Review of a nanobody against a putative restriction endonuclease domain-containing protein

The starting design was a 119-residue nanobody, modelled with its framework against a helix of the target, CDR2 at the adjoining loop and CDR3 along a strand. All structures and effects on binding were computed, not measured.

Target, possibly one domain of the protein: MSITKHVPISVDEYLAEELVSDVKHEYLGGYAYAMAGATNVHNRVAANLLGVLHAQLRGKPCEPFNSDTKVRIEQAAYPRFYYPDGMVVCDPNDPEETFQDRPVLIAEVISESTRRTDDGEKRSAYQTIPTLDVYLVLETESPCVTVHRRTSEGFEIELYEGIDAVIPLSTIEAEVPLQDLYERVQFAK

Starting nanobody: QVQLQESGGGLVQAGGSLRLSCAASGSTSSINGNGWYRQAPGKLRELVAAISRTGKTQYADSVKGRFTISRDNAKNTVYLQMNSLKAEDTAVYYCNARVILDGLRVGYWGQGTQVTVSS

Predicted starting complex, target first:
Amino acid sequence: MSITKHVPISVDEYLAEELVSDVKHEYLGGYAYAMAGATNVHNRVAANLLGVLHAQLRGKPCEPFNSDTKVRIEQAAYPRFYYPDGMVVCDPNDPEETFQDRPVLIAEVISESTRRTDDGEKRSAYQTIPTLDVYLVLETESPCVTVHRRTSEGFEIELYEGIDAVIPLSTIEAEVPLQDLYERVQFAK
Amino acid sequence: QVQLQESGGGLVQAGGSLRLSCAASGSTSSINGNGWYRQAPGKLRELVAAISRTGKTQYADSVKGRFTISRDNAKNTVYLQMNSLKAEDTAVYYCNARVILDGLRVGYWGQGTQVTVSS
């Protein structure tokens, strides 16, 4: 006689099963949620960001990671794992591990379908990470980036609009010109 | 809903083999992945082997090369072939099935089948 029951998934079970899964899952305190695939424009913006950061961080201590790298967040009310679209880490985890604990920068590319439901919850969770200096929100429908930057009084919002804007990332000795970030991205008129 | 029934457990001498079966019924087309877990008394439940809908597999280090997970889609049955059994493989073995329900990965578990490996 089988018994069917919905039980929380432990962190160890999540990590082990994620290695064999056909799709990525985000993990929120016992629950794993399947991620949808992204559009080409979403992935182009993410790839452009990675390319810009990779070029500027060569030979420096900090390194960028793409959307296949999980971030582990244990500082929130319950453990969480996300796959941010971009991440910079200056004190990386052991190369054999499948996640990073100490990002200094996280970036998310916003799609219309995720704009309202995910931004606040993810932002709040990311901001609990002690090392996080910058959280970037990259629009796909206009050349616009919202930056949440850590200050002595918490995170403050900066808005960068237009192809000529440049985002300073002085703490990692880098910058992100929106011209480079949005290369080959076409916007609706 | 998915219901799971394990079978094939029992007593076996070290070095021997067993084949566990996990028959699924109900909404079996919704199954996204399957796994075998085990739990010895006083220990946490641990993953032994898993297989995805597309056939990717993962094994615990302690069983690699000795255990094989496989699936027969026509019978809605998942198998765990256990070879070269050791005393430390003694545990209750549980199969599970994972489905995606409105984006949420949920699991269904069988009742477990005892495997005892004697020296």

Numbering is sequential along each chain, not by an antibody scheme. On the helix, the nanobody's Y37 hydrogen-bonded to target E17, R45 formed a salt bridge with E13, and L47 rested on A16. CDR2 covered target L19 and V20 and hydrogen-bonded to S21 and D22. CDR3 paired backbones with target A32 and A34, while its R98 and R105 both formed salt bridges with E17.

1. R53->E in CDR2 and R98->G in CDR3 gave a mutant that scored far below the start, and both were dropped. R53 had made a backbone hydrogen bond to target D22, while R98 had lain against I9 and paired with E17. The mutant could not be placed reliably. Losing positive charge beside an acidic surface was a plausible cause, though the edits were not separated.

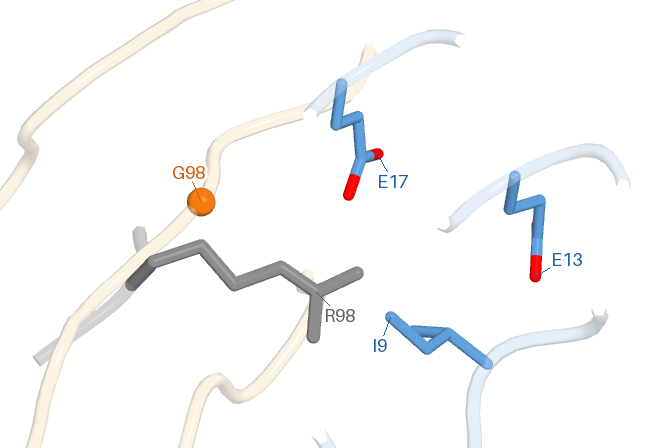
R98->G near target I9, E13 and E17, with the old side chain gray, the new one orange and target residues blue. In every panel, a dashed line is a polar contact in that particular model; the text goes by what most predictions agree on, which may be fewer bonds.

2. With G103->R in CDR3, the modelled interface improved, making this the best design so far. Arginine kept glycine's backbone pairing with target A34 and added a hydrogen bond to that residue's backbone. Framework Y37 also settled against E17. A long hydrogen-bond donor may have helped secure the strand edge.

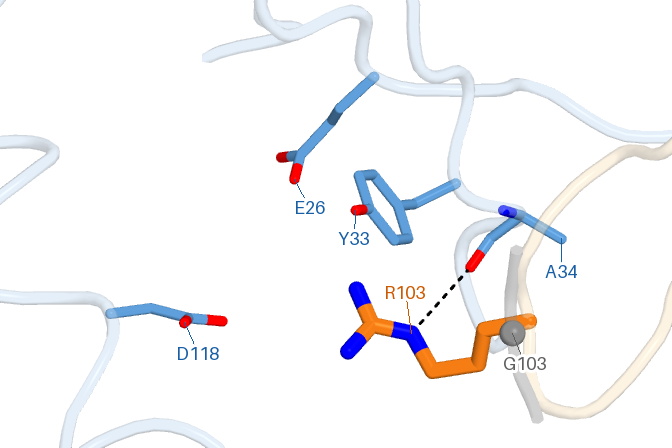
G103->R with target E26, Y33, A34 and D118.

3. I100->T and R105->L, both in CDR3, scored level with the best design so far and were not kept. Threonine only grazed target H25 and A34, where isoleucine had sat against A34. Leucine gave up arginine's salt bridges to E17 and E18 and its hydrogen bond to H25, but stayed against H25 and A32, kept the backbone pairing and reached I9. Nonpolar contact may have offset the polar losses.

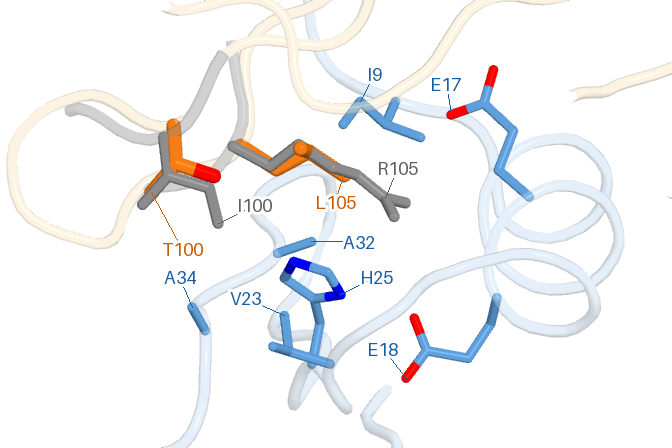
R105->L and I100->T with target I9, E17, E18, H25, A32 and A34.

4. The CDR2 edits R53->N and T57->N left the modelled interface about as good as before, and neither was retained. N53 kept the backbone hydrogen bond to target D22, which needs no particular side chain, and position 57 still only brushed V20. Y37 lost its close fit against E17 at no evident cost.

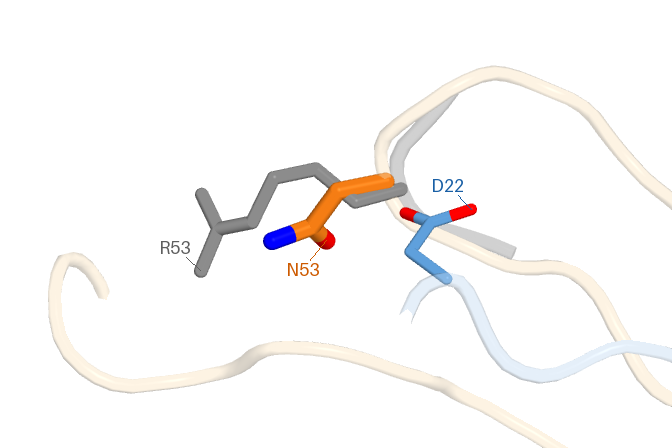
R53->N beside target D22.

5. Q58->V in CDR2 made the nanobody far less likely to bind, by the model, and was discarded. Glutamine had spanned target L19 and V20, whereas valine reached only V20. The nanobody's A50 also came away from V20, and Y37 from E17. The short, branched side chain probably could not cover this nonpolar end of the helix.

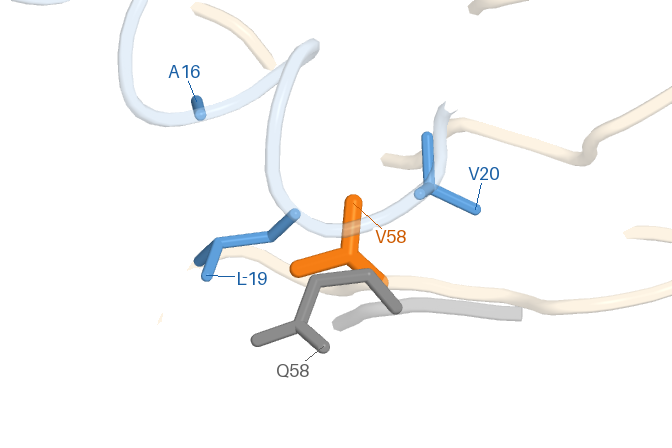
Q58->V against target A16, L19 and V20.

6. Under the CDR3 edits R105->Y and Y108->F, the modelled interface deteriorated sharply, so neither went forward. R105 had engaged target E17, E18, H25 and A32, while Y108 by then only skimmed I3. No dependable pose emerged. Since leucine had been tolerated at 105, ring bulk seemed a likelier cause than lost charge, although F108 could not be excluded.

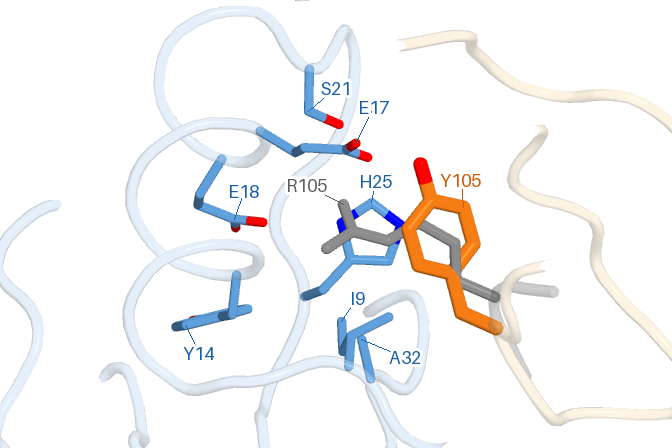
R105->Y among target I9, Y14, E17, E18, H25 and A32.

7. V106->I in CDR3 scored about the same as the best design so far and was left out. Either side chain made only glancing contact with target H6, so the extra carbon apparently had little to bury. The nanobody's R105 fitted more closely against E17, without clear benefit.

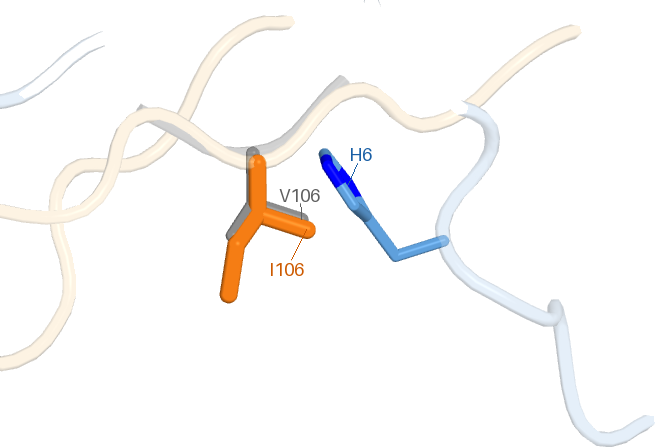
V106->I next to target H6.

8. A mutant combining K56->G in CDR2 with R103->Y in CDR3 scored far below the best design so far and was set aside. Lysine had bonded to the backbone of target S21 and paired with D22, while glycine merely grazed V20. Tyrosine kept the backbone pairing with A34 but lacked arginine's additional bond. Y37 and A50 also loosened from the helix. Either edit could have been responsible.

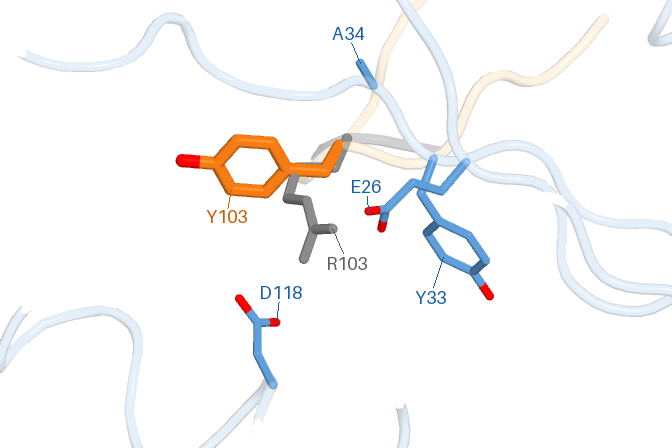
R103->Y with target E26, Y33, A34 and D118.

9. N96->G and I100->V in CDR3 left the nanobody less likely to bind, by the model, and were dropped. Position 96 lost its faint contact with target E17. Valine only brushed H25 and A34, and A50 slipped from V20. A smaller residue at 100 had been tolerated in mutant 3, so added flexibility from G96 may have contributed.

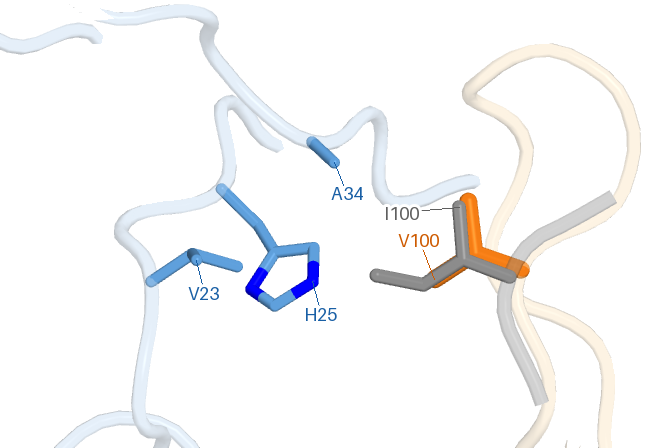
I100->V near target V23, H25 and A34.

10. L101->I and G107->R in CDR3 scored above the best design so far, and both were carried forward. Position 101 had no lasting target contact in either form. R107, unlike glycine, lay along target I9 and formed salt bridges with E13 and E17, while the nanobody's R98 lost its own bridge to E17. Arginine's nonpolar stem and charged tip suited this mixed patch, making it the likelier contributor, though it was not tested alone.

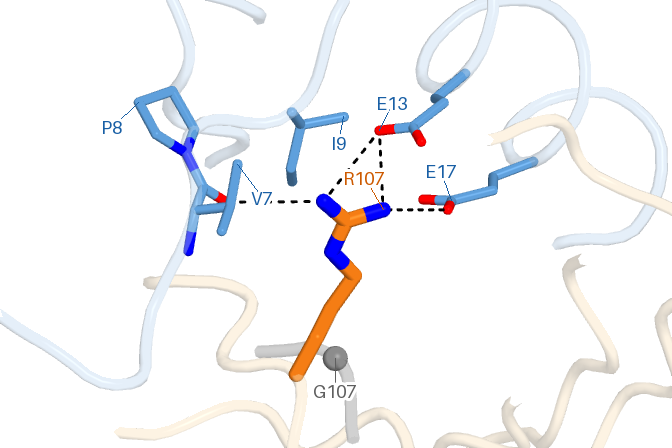
G107->R with target V7, P8, I9, E13 and E17.

11. The modelled interface deteriorated with K56->Q in CDR2, so lysine stayed. It had lain across target V20 and hydrogen-bonded to the S21 backbone, whereas glutamine made only light contact with V20 and D22. R98 moved against E17 without making up the loss. Lysine's reach and charge both plausibly mattered beside this acidic loop.

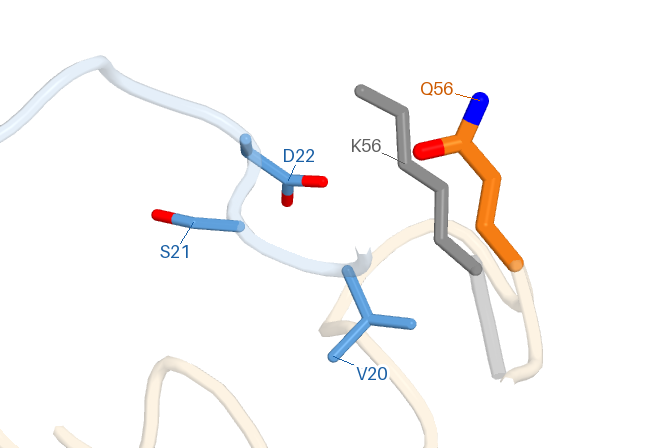
K56->Q beside target V20, S21 and D22.

12. K56->Y in CDR2 with R103->Q in CDR3 was far less likely to bind, by the model, and was not kept. Tyrosine lost the bond to target S21 and scarcely met V20. Position 103, which by then showed only backbone pairing with A34, retained it. New contacts from R98 to E17 and R105 to I9 did not compensate. Losing lysine probably hurt again, but the contacts did not explain any share due to Q103.

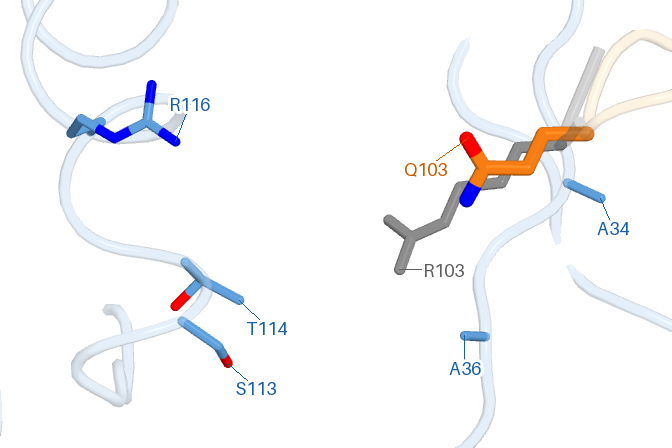
R103->Q with target A34, A36, S113, T114 and R116.

13. S52->P in CDR2 and L104->S in CDR3 scored far below the best design so far, and both were discarded. S52 had hydrogen-bonded to target D22, and L104 had nestled against Y31 and Y33. The model found no convincing placement. Proline cannot donate that bond and serine offers little to aromatic rings, so either loss could have sufficed.

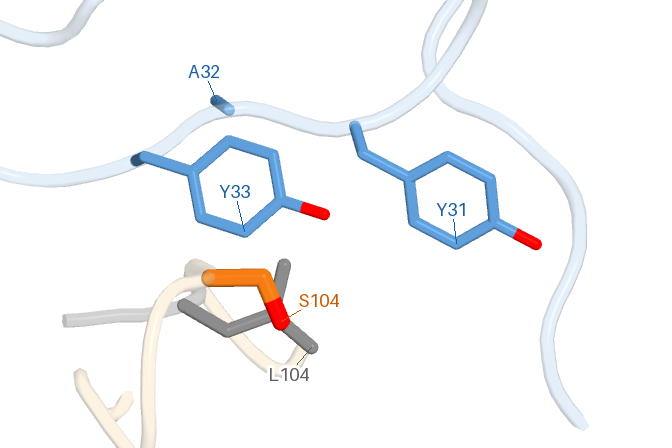
L104->S, laid onto the earlier design's pose, near target Y31, A32 and Y33.

14. With T54->A in CDR2 and R105->L in CDR3, the modelled interface improved, giving a new best design so far. Alanine shed threonine's side-chain contacts with target D22 but kept the backbone bond. Leucine exchanged the contacts with E17, E18 and H25 for one with I9, and remained paired with and close against A32. With R107 now serving E17, a nonpolar neighbour may have fitted better, although A54 could also have helped.

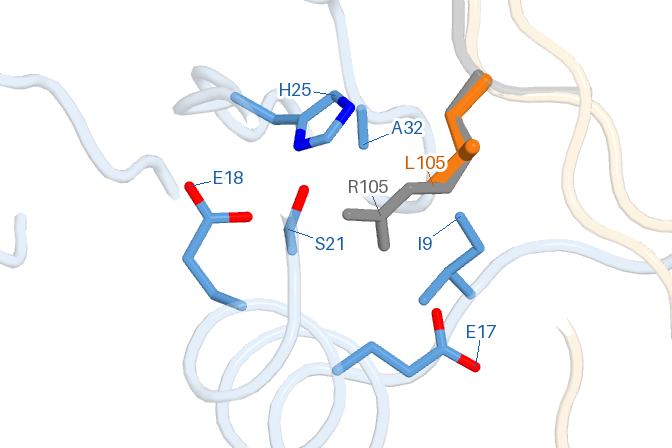
R105->L among target I9, E17, E18, H25 and A32.

15. The CDR3 reversions L105->R and R107->G scored below the best design so far and were not adopted. R105 regained target E17 and H25 but left I9. Glycine gave up I9, E13 and E17, only brushing K5. This suggested that arginine at 105 alone was a poorer arrangement than L105 with R107.

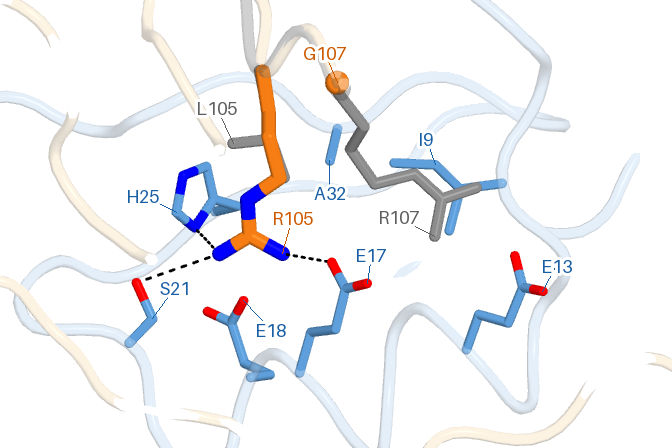
L105->R and R107->G with target I9, E13, E17, H25 and A32.

16. S52->R in CDR2 made the nanobody far less likely to bind, by the model, so serine remained. In place of serine's hydrogen bond to target D22, arginine formed a salt bridge there, bonded to the V20 and S21 backbones and lay against all three. However, the nanobody's R53 and A54 lost their backbone bonds to D22, and K56 its bond to S21. The larger residue apparently pushed its neighbours out of position.

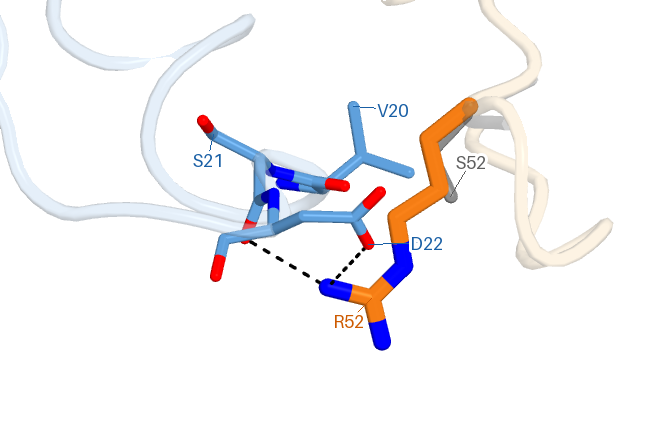
S52->R against target V20, S21 and D22.

The best design overall was mutant 14, carrying T54->A, L101->I, G103->R, R105->L and G107->R. It scored far above the start, with a confidently predicted interface.

Final nanobody: QVQLQESGGGLVQAGGSLRLSCAASGSTSSINGNGWYRQAPGKLRELVAAISRAGKTQYADSVKGRFTISRDNAKNTVYLQMNSLKAEDTAVYYCNARVIIDRLLVRYWGQGTQVTVSS

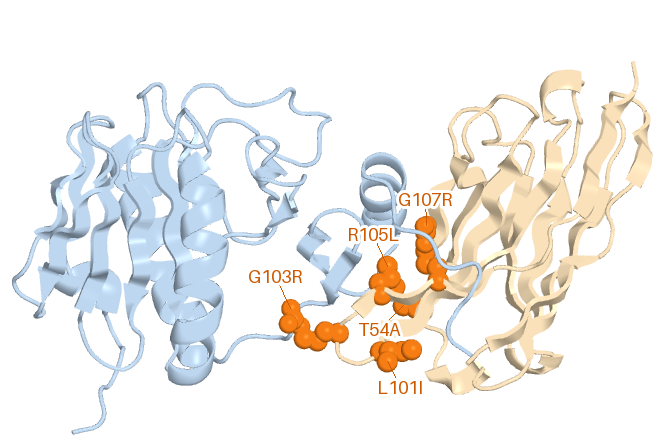
The whole final complex, with the target pale blue, the nanobody pale orange and side chains that differ from the start as orange spheres.

For the target's helix, the predictions favored positive charge toward E13 and E17, supplied by the nanobody's R45 and R107, and enough reach at Q58 to cover L19 and V20. Framework Y37 and L47 also sat there but were never varied. At the D22 loop, they favored a small hydrogen-bond donor at 52, lysine at 56 and undisturbed backbone bonds from 53 and 54. Along the strand, they favored backbone pairing from 103 and 105, with arginine at 103 and, alongside R107, leucine at 105 against target I9 and A32. L104 against Y31 and Y33 also appeared worth keeping. They argued against bulk at 52, valine at 58 and replacing K56, and, on paired edits only, against a ring at 105 or reduced positive charge through E53 and G98.